Target: Response regulatory domain-containing protein, from unclassified Bacteroidota: MDSMINIVLIDQHTTYRESLKTVLEQIDGFHVVQDSSDGNWANAIADIPIHLMIIDGSMGKEECTRMIKHAITKWKSIKTLILAMYREELEYDYGKAEVMLKSSVKREFEEKIKKMMTAQKDCLSH

Starting nanobody, numbered sequentially along the chain: QVQLVESGGGLVQAGGSLRLSCAASGIISGILIMAWYRQDPGKQRALVARILGFGFTIYDDSVKGRFTISRDNAKNTVHLQMNSLKPEDTAVYYCNAGFAGDEDDYWGQGTQVTVSS

In silico complex, binder last:
């Protein structure tokens, strides 16, 4: 990966969130700038570019949508990935945000993020 | 209500192997995370191995290459394959799991592992 991807991770389950942060930090080019149990995360990092927001879908569709809309006002090109526990959540309309199951395998997770970040670079080039 | 039951502990000679198992039963909403911790007398529980839903694993440095954590999703079971055991691995081992919709983790009752020199 040619550039650093700054990530915000939002998940209410503390052990899962901290564990996911640890494994994300092991991926070359990934940096988790902030992890939070709720949507109150943006204050101290306002001057740092954020490229990817990963949100726990169990926070609810309305709350996830509110966070996505807020993040876009601060980081115009930010990508969002919703992590869902249940297959029916894959049908929710989050606009441009991507959704995937927490039960997905590691390879699928890495490929999804790589595709999302590659599409971002292509869009910005034009 | 979720219950975690460990099995597979016991007495083994140094250099030997054990396979710990932990089965989750009850109303299970979805497994976020499962782990094995150990507790030495007079100390707090310490992480040995953890596995996430994406298949990511985390190991304590002292067990890397010797222990392998794995999940059997069909049986809601986690295993810890313990190879090349050392007397220093002697401890009570606890299963730990986090489930969707719950903020707190669940703990098993513990299983004793004793490695003789």
């Amino acid at each position: 990966m040619d550039s650093m991807i700054n990530i915000v991770l939002i998940d209410q389950h503390t052990t899962y969130r901290e564990s996911l942060k640890t494994v994300l930090e092991q991926i070359d080019g990934f940096h988790v700038v902030q992890d939070s149990s709720d949507g109150n995360w943006a204050n101290a990092i306002a001057d740092i570019p954020i490229h990817l927001m990963i949100i726990d879908g169990s926070m609810g569709k309305e709350e996830c949508t509110r966070m996505i809309k807020h993040a876009i006002t601060k980081w115009k090109s930010i990508k969002t990935l919703i992590l869902a526990m249940y297959r029916e959540e894959l049908e929710y309309d989050y606009g441009k945000a991507e959704v995937m199951l927490k039960s997905s395998v590691k390879r699928e997770f890495e490929e999804k993020i790589k595709k999302m970040m590659t599409a971002q670079k292509d869009c910005l080039s034009h | 209500q979720v219950q975690l039951v460990e099995s597979g502990g016991g007495l083994v000679q140094a250099g030997g192997s054990l396979r710990l198992s932990c089965a989750a039963s009850g109303i299970i909403s979805g497994i976020l995370i499962m782990a094995w911790y150990r507790q030495d007398p007079g100390k707090q529980r310490a992480l040995v191995a953890r596995i996430l839903g994406f298949g990511f694993t985390i190991y304590d440095d002292s067990v890397k290459g010797r222990f392998t954590i794995s999940r059997d999703n069909a049986k809601n079971t986690v295993h810890l394959q313990m190879n090349s055991l050392k007397p220093e691995d002697t401890a009570v081992y606890y299963c730990n799991a986090g489930f969707a919709g719950d903020e707190d983790d669940y703990w098993g009752q513990g299983t004793q592992v004793t490695v003789s020199s």

Both the structures and the outcomes here are computed: a model predicts each interface and scores it, and nothing has been measured.

### Mutant 1: D104N/D105Q

The starting nanobody is the first reference. Two neighbouring acids sit in CDR3, the third binding loop. What happens when both lose their negative charge but stay polar, as D104N/D105Q?

Result: The mutant ranks level with the reference, which stays in place. Asp104 only grazes the target's His13, and Asn104 makes no steady contact. Asp105 hydrogen-bonds to target His13 and Thr15, while Gln105 keeps only the Thr15 bond. A backbone hydrogen bond from the binder's Ser29 to target Tyr86 also disappears. Perhaps these polar contacts count for little in the prediction.

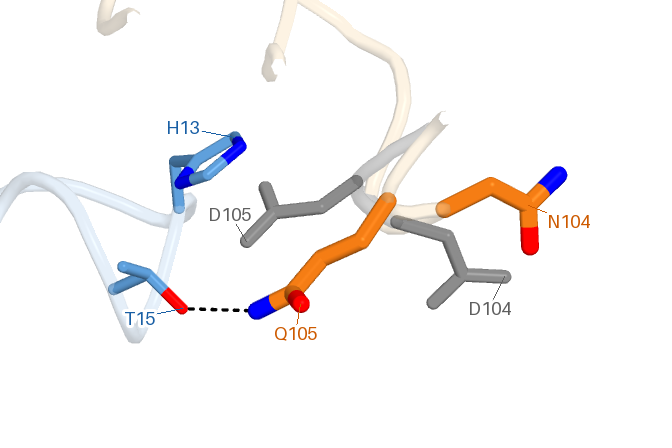
D104N and D105Q near target His13 and Thr15, with the old side chains gray, the new ones orange and the target's residues blue. Each close-up shows one of several predicted models, with close polar atoms joined by dashes; the text counts only contacts that most of the models share.

### Mutant 2: G53D/D102L

Now one change adds an acid and the other removes one. Gly53 in CDR2 becomes Asp, and Asp102 in CDR3 becomes Leu. Does G53D/D102L help?

Result: It scores far below the reference, which is kept. In the reference, Gly53 lightly touches target Lys102, Ser103 and Ser104, and Asp102 lightly touches His13. The model finds no placement it trusts for the mutant, so there are no new contacts to explain the drop, and the pair doesn't show which change matters more.

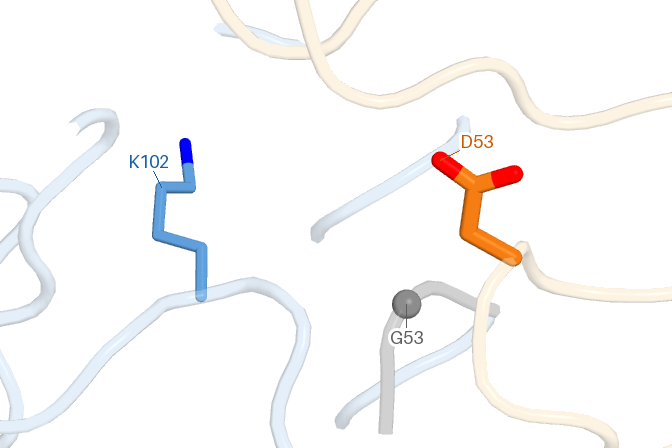
G53D near target Lys102.

### Mutant 3: I33L/G98M

Ile33, at the end of CDR1, becomes Leu, a side chain of the same size with a different branch. Gly98, at the start of CDR3, gains the long, flexible side chain of Met. How does I33L/G98M compare?

Result: This mutant ranks better than the reference and becomes the new one. Leu33 packs on target Thr15 and Tyr16, just as Ile33 did. Gly98 merely brushed His13, whereas Met98 packs on His13 and Thr15. Two hydrogen bonds go: Ser29's backbone bond to Tyr86 and Asp105's bond to His13. Met98's added nonpolar surface may outweigh them, but the two changes came together and neither can be credited alone.

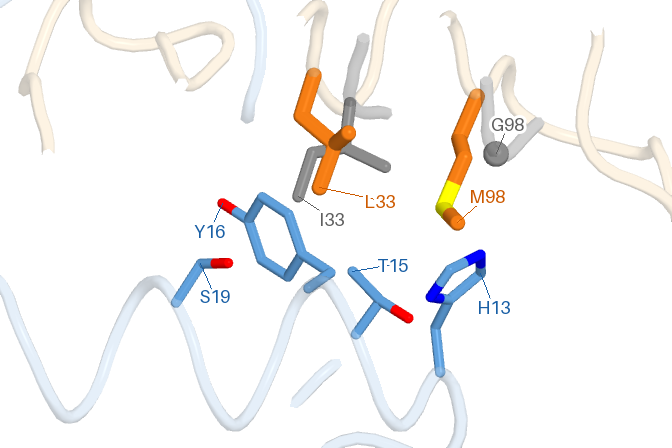
I33L and G98M near target His13, Thr15, Tyr16 and Ser19.

### Mutant 4: L32P

Leu32 lies in CDR1, beside the newly changed position 33. Can a smaller, more rigid proline do its work?

Result: L32P scores below the reference, so Leu32 stays. Leu32 packs on target His13, Tyr16, Met85 and Lys102; Pro32 keeps all but His13. Nearby, Ser29 gains packing on Tyr86, while Met98 trades Thr15 for Tyr16. The likely cost is the smaller side chain's reduced cover.

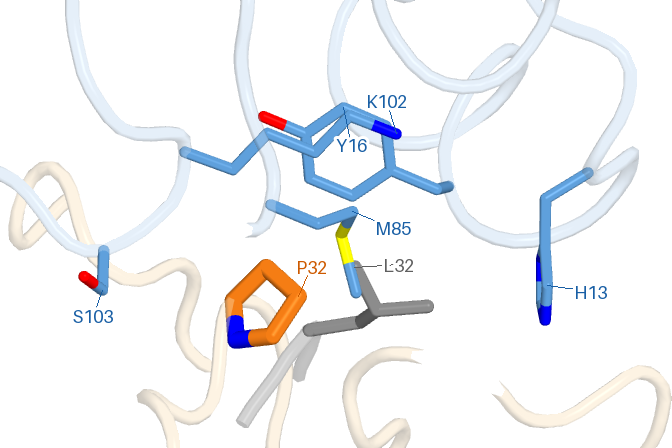
L32P near target His13, Tyr16, Met85, Lys102 and Ser103.

### Mutant 5: L32F

If smaller is one direction, larger is the other. What does an aromatic ring do at position 32?

Result: Far worse is where L32F ranks, and the reference is unchanged. Leucine's packing on target His13, Tyr16, Met85 and Lys102 has no reliable counterpart, because the model can't place this mutant with confidence. The ring may be too bulky for the site, though no contacts are available to confirm that.

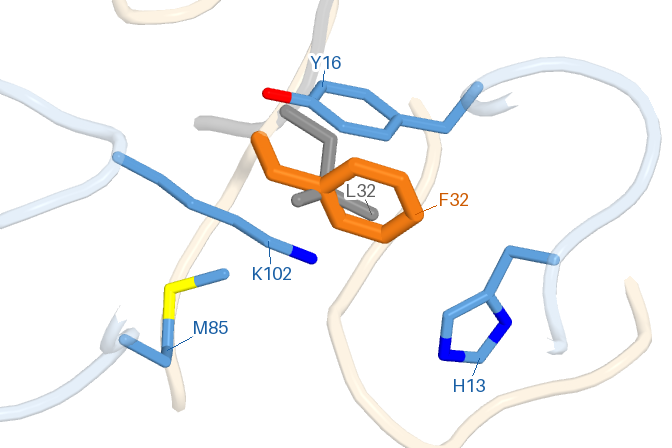
L32F near target His13, Tyr16, Met85 and Lys102.

### Mutant 6: L52F

Leu52 is in CDR2. Here too a leucine becomes a phenylalanine. Is the extra surface useful at this position?

Result: L52F scores below the reference, and Leu52 is retained. Leu52 packs on target Tyr16, Ser19 and Leu20; Phe52 holds all three and adds Val23. Phe54 also gains a backbone-to-backbone hydrogen bond with Ser104. Elsewhere, however, Leu32 loses His13, and Phe54 loses Met100 and Leu101. The larger ring seems to gain contact locally at its neighbours' expense.

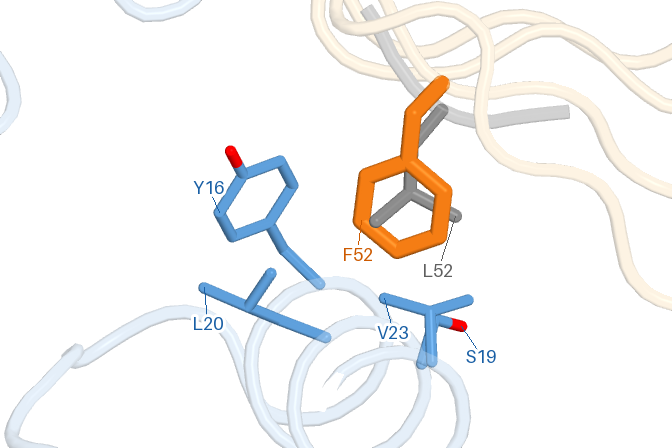
L52F near target Tyr16, Ser19, Leu20 and Val23.

### Mutant 7: G30Y/L32Q

Two CDR1 positions change together. Gly30 receives a large aromatic side chain, and Leu32 becomes the polar Gln. Do they make a good pair?

Result: The pair ranks worse than the reference and isn't carried forward. Gly30 only skims target Met85, whereas Tyr30 packs on Lys102 and Ser103 and hydrogen-bonds to the backbone of Lys102. Gln32 still packs on Tyr16 and Met85, but it exchanges packing on Lys102 for a hydrogen bond and loses His13. A polar side chain may suit this packing site poorly, although the pair can't isolate that effect.

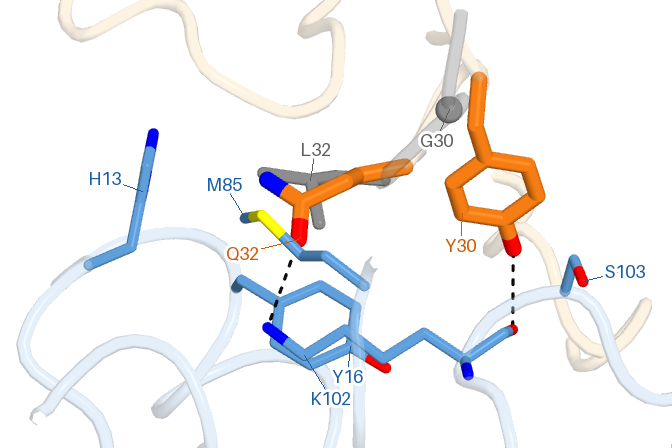
G30Y and L32Q near target His13, Tyr16, Met85, Lys102 and Ser103.

### Mutant 8: I31V/L32N

In the same loop, Ile31 is trimmed slightly to Val, and Leu32 becomes the short, polar Asn. Where does I31V/L32N land?

Result: Below the reference, which remains as it was. Ile31 had only a light touch on target Met85, and Val31 has no steady contact. Asn32 packs on Tyr16 and Met85 but gives up His13 and Lys102. Asparagine's shorter, polar side chain plausibly covers less nonpolar surface, though Val31 may contribute to the loss.

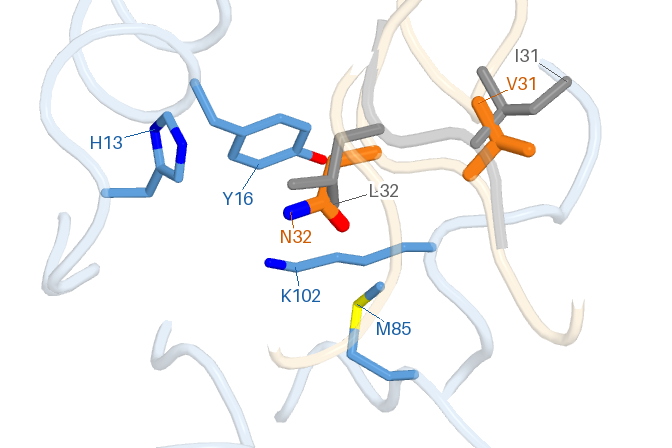
I31V and L32N near target His13, Tyr16, Met85 and Lys102.

### Mutant 9: L33P/A100P

Proline now enters two loops at once, replacing Leu33 in CDR1 and Ala100 in CDR3. Can the binder accept both?

Result: L33P/A100P scores far below the reference, so neither proline is kept. Leu33 packs on target Thr15 and Tyr16, and Ala100 packs on Met85. With both prolines in place, the model offers no dependable placement. Proline restricts the backbone, which could disturb either loop, but the contacts can't say which change is responsible.

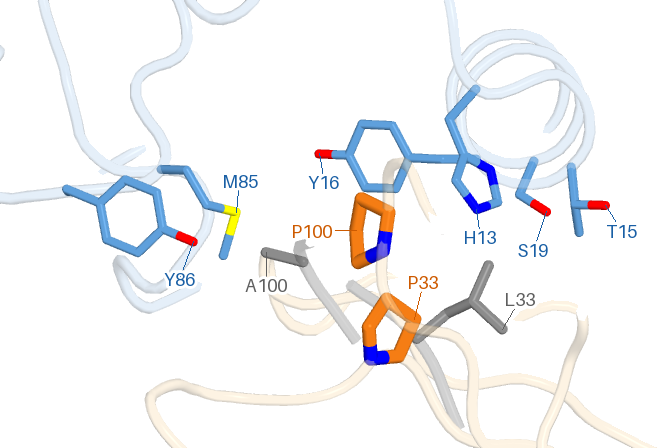
L33P and A100P, laid onto the earlier design's pose, near target His13, Thr15, Tyr16, Ser19, Met85 and Tyr86.

### Mutant 10: L32Y

Position 32 again, this time with a ring that also carries a hydroxyl. How does L32Y fare?

Result: It ranks far worse, and the reference keeps Leu32. That leucine's contacts with target His13, Tyr16, Met85 and Lys102 can't be compared with new ones, since the mutant's placement isn't trustworthy. As with L32F, excess size is a reasonable suspicion, not a demonstrated cause.

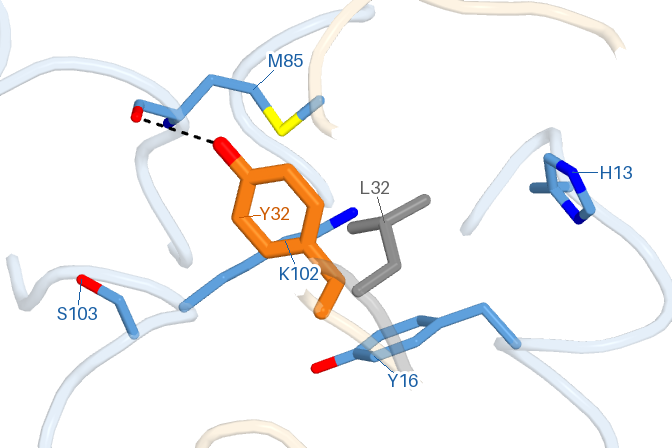
L32Y near target His13, Tyr16, Met85, Lys102 and Ser103.

### Mutant 11: G53S

Back to Gly53 in CDR2. What if it gains a small, uncharged polar side chain, with nothing else altered?

Result: G53S scores far above the reference and takes its place. Gly53 only skimmed target Lys102, Ser103 and Ser104. Ser53 hydrogen-bonds to Tyr16 and packs on both Tyr16 and Lys102, while Phe56 gains packing on Leu20. Because this is a single change, the predicted gain belongs to it. Serine probably works here by being small and polar at once.

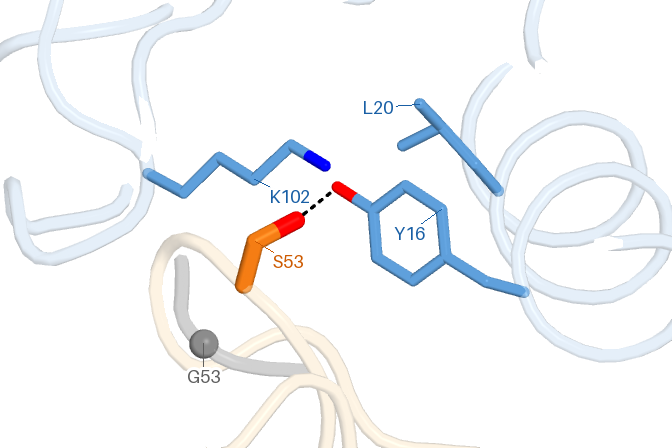
G53S near target Tyr16, Leu20 and Lys102.

### Mutant 12: G30D

Gly30 in CDR1 is changed alone, to a negatively charged Asp. Is a charge welcome here?

Result: The mutant ranks worse, and Gly30 stays. Glycine lightly touches target Met85 and Tyr86; Asp30 packs on Met85. More contact doesn't bring a better score, perhaps because a charged group is a poor partner for methionine's nonpolar side chain.

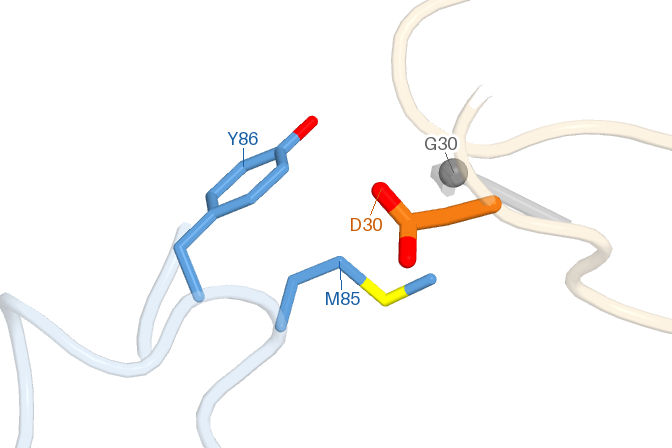
G30D near target Met85 and Tyr86.

### Mutant 13: L32I/D102S

Leu32 becomes Ile, its equal in size but branched differently, while Asp102 in CDR3 becomes the small, neutral Ser. How much do such modest changes matter?

Result: L32I/D102S scores far below the reference and is set aside. Ile32 keeps target Tyr16, Met85 and Lys102 but loses His13. Asp102 had no steady contact, and Ser102 just grazes Met85. The whole pose shifts: Ser53 swaps its hydrogen bond to Tyr16 for bonds to the backbones of Lys102 and Ser104 and packs on Ser103, Leu33 leaves Thr15, and Leu52 leaves Tyr16. Losing that arrangement may explain the drop, but its trigger can't be assigned to either change.

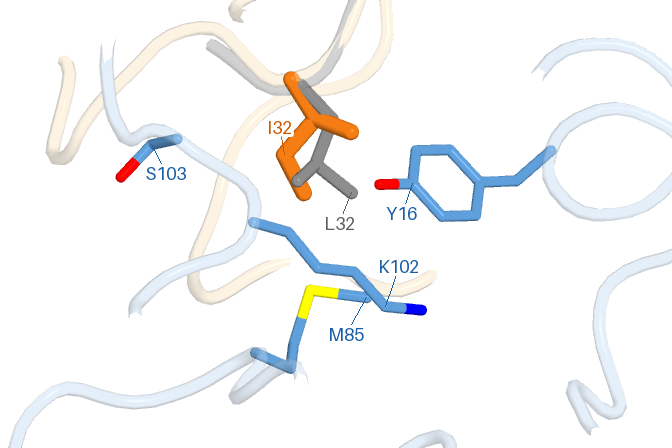
L32I near target Tyr16, Met85, Lys102 and Ser103, with the old binder laid onto the new pose.

### Mutant 14: R50S/F56M

Two CDR2 residues change. Arg50 gives up its length and charge for Ser, and Phe56 gives up its ring for the flexible Met. Does R50S/F56M hold up?

Result: It ranks far worse, leaving the reference in place. Ser50 retains the hydrogen bond that Arg50 made to target Ser19. Phe56 packs on Leu20, Val23, Ile27, Lys106 and Phe109, but Met56 reaches only Val23 and Lys106. The pose shifts as well: Leu32 exchanges His13 for Ser103, Ser53 loses its hydrogen bond and packing on Tyr16, and Tyr37 gains both kinds of contact with Thr15. Losing the aromatic ring's broad packing is a plausible cause, though Arg50 changed too.

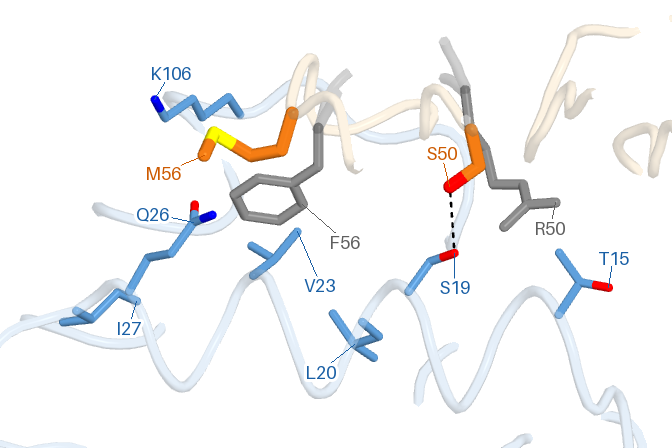
R50S and F56M near target Thr15, Ser19, Leu20, Val23, Gln26, Ile27 and Lys106.

### Mutant 15: T57Y/E103N

Thr57 in CDR2 becomes the much larger Tyr, and Glu103 in CDR3 becomes the neutral Asn. What do these two do together?

Result: They score far below the reference, and neither is adopted. Yet Thr57 and Tyr57 both touch target Val23 only lightly. Glu103 grazes Gln12 and His13, and Asn103 adds a faint touch on Thr14. Ser29 regains its backbone hydrogen bond to Tyr86, while Phe56 loses Leu20. These small differences don't explain so large a fall.

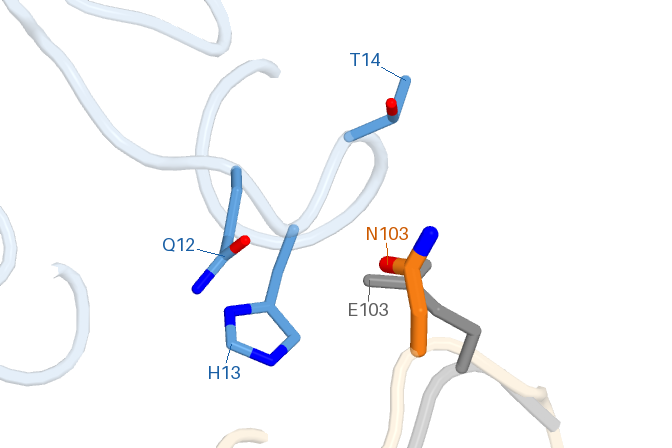
E103N near target Gln12, His13 and Thr14.

### Mutant 16: F56Y/I58Y

Two nonpolar CDR2 residues, Phe56 and Ile58, both become Tyr. Can this part of the binder take on hydroxyl groups?

Result: F56Y/I58Y ranks far worse, and the reference stands. Tyr56 keeps target Val23, Lys106 and Phe109 and gains a hydrogen bond to Glu110, but loses Leu20 and Ile27. Ile58 packs on Ser19, Thr22 and Val23; Tyr58 has no steady contact. The lost nonpolar packing probably outweighs the new bond, with the two changes' shares unresolved.

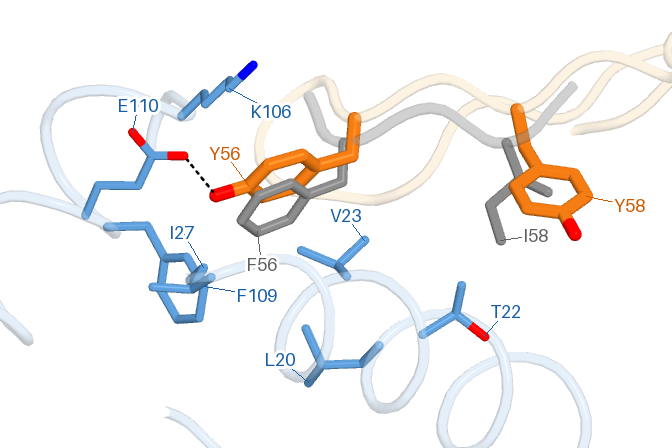
F56Y and I58Y near target Leu20, Thr22, Val23, Ile27, Lys106, Phe109 and Glu110.

### The best design

The last reference is the overall best: the starting nanobody with I33L, G98M and G53S. It scores far above the start, and the model is confident in its predicted interface.

Final nanobody: QVQLVESGGGLVQAGGSLRLSCAASGIISGILLMAWYRQDPGKQRALVARILSFGFTIYDDSVKGRFTISRDNAKNTVHLQMNSLKPEDTAVYYCNAMFAGDEDDYWGQGTQVTVSS

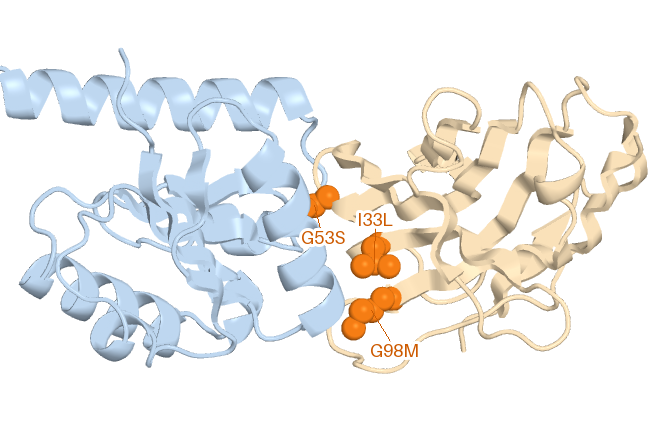
The whole final complex, with the target pale blue, the binder pale orange and the side chains that differ from the start as orange spheres.

### What this target wants from a binder

The predictions favor a mostly nonpolar surface with a few small polar contacts. Leu32 is the most tested position: every replacement ranks worse, including Pro, Phe and Tyr on their own, so a leucine is favored there. Leu52 also outranks the larger Phe.

At position 56 the predictions favor Phe, whose ring packs across target Leu20, Val23, Ile27, Lys106 and Phe109. Ile58 adds nonpolar packing beside it. The evidence at both is less certain, because their replacements came in pairs. Phe54 makes many contacts but was never varied.

Position 53 favors a small, uncharged polar side chain: Ser brings a large predicted gain by itself, while Asp was tried only alongside D102L and fared badly. Leu33 and Met98 are favored as a pair. Gly30 is better left alone, since Asp ranks worse there and Tyr did no better in company with L32Q.

What to avoid, then, is bulk or polarity at 32, a larger ring at 52, and proline at 33 and 100 together. Contact counts alone are a poor guide: several mutants gain contacts near the change and still rank worse.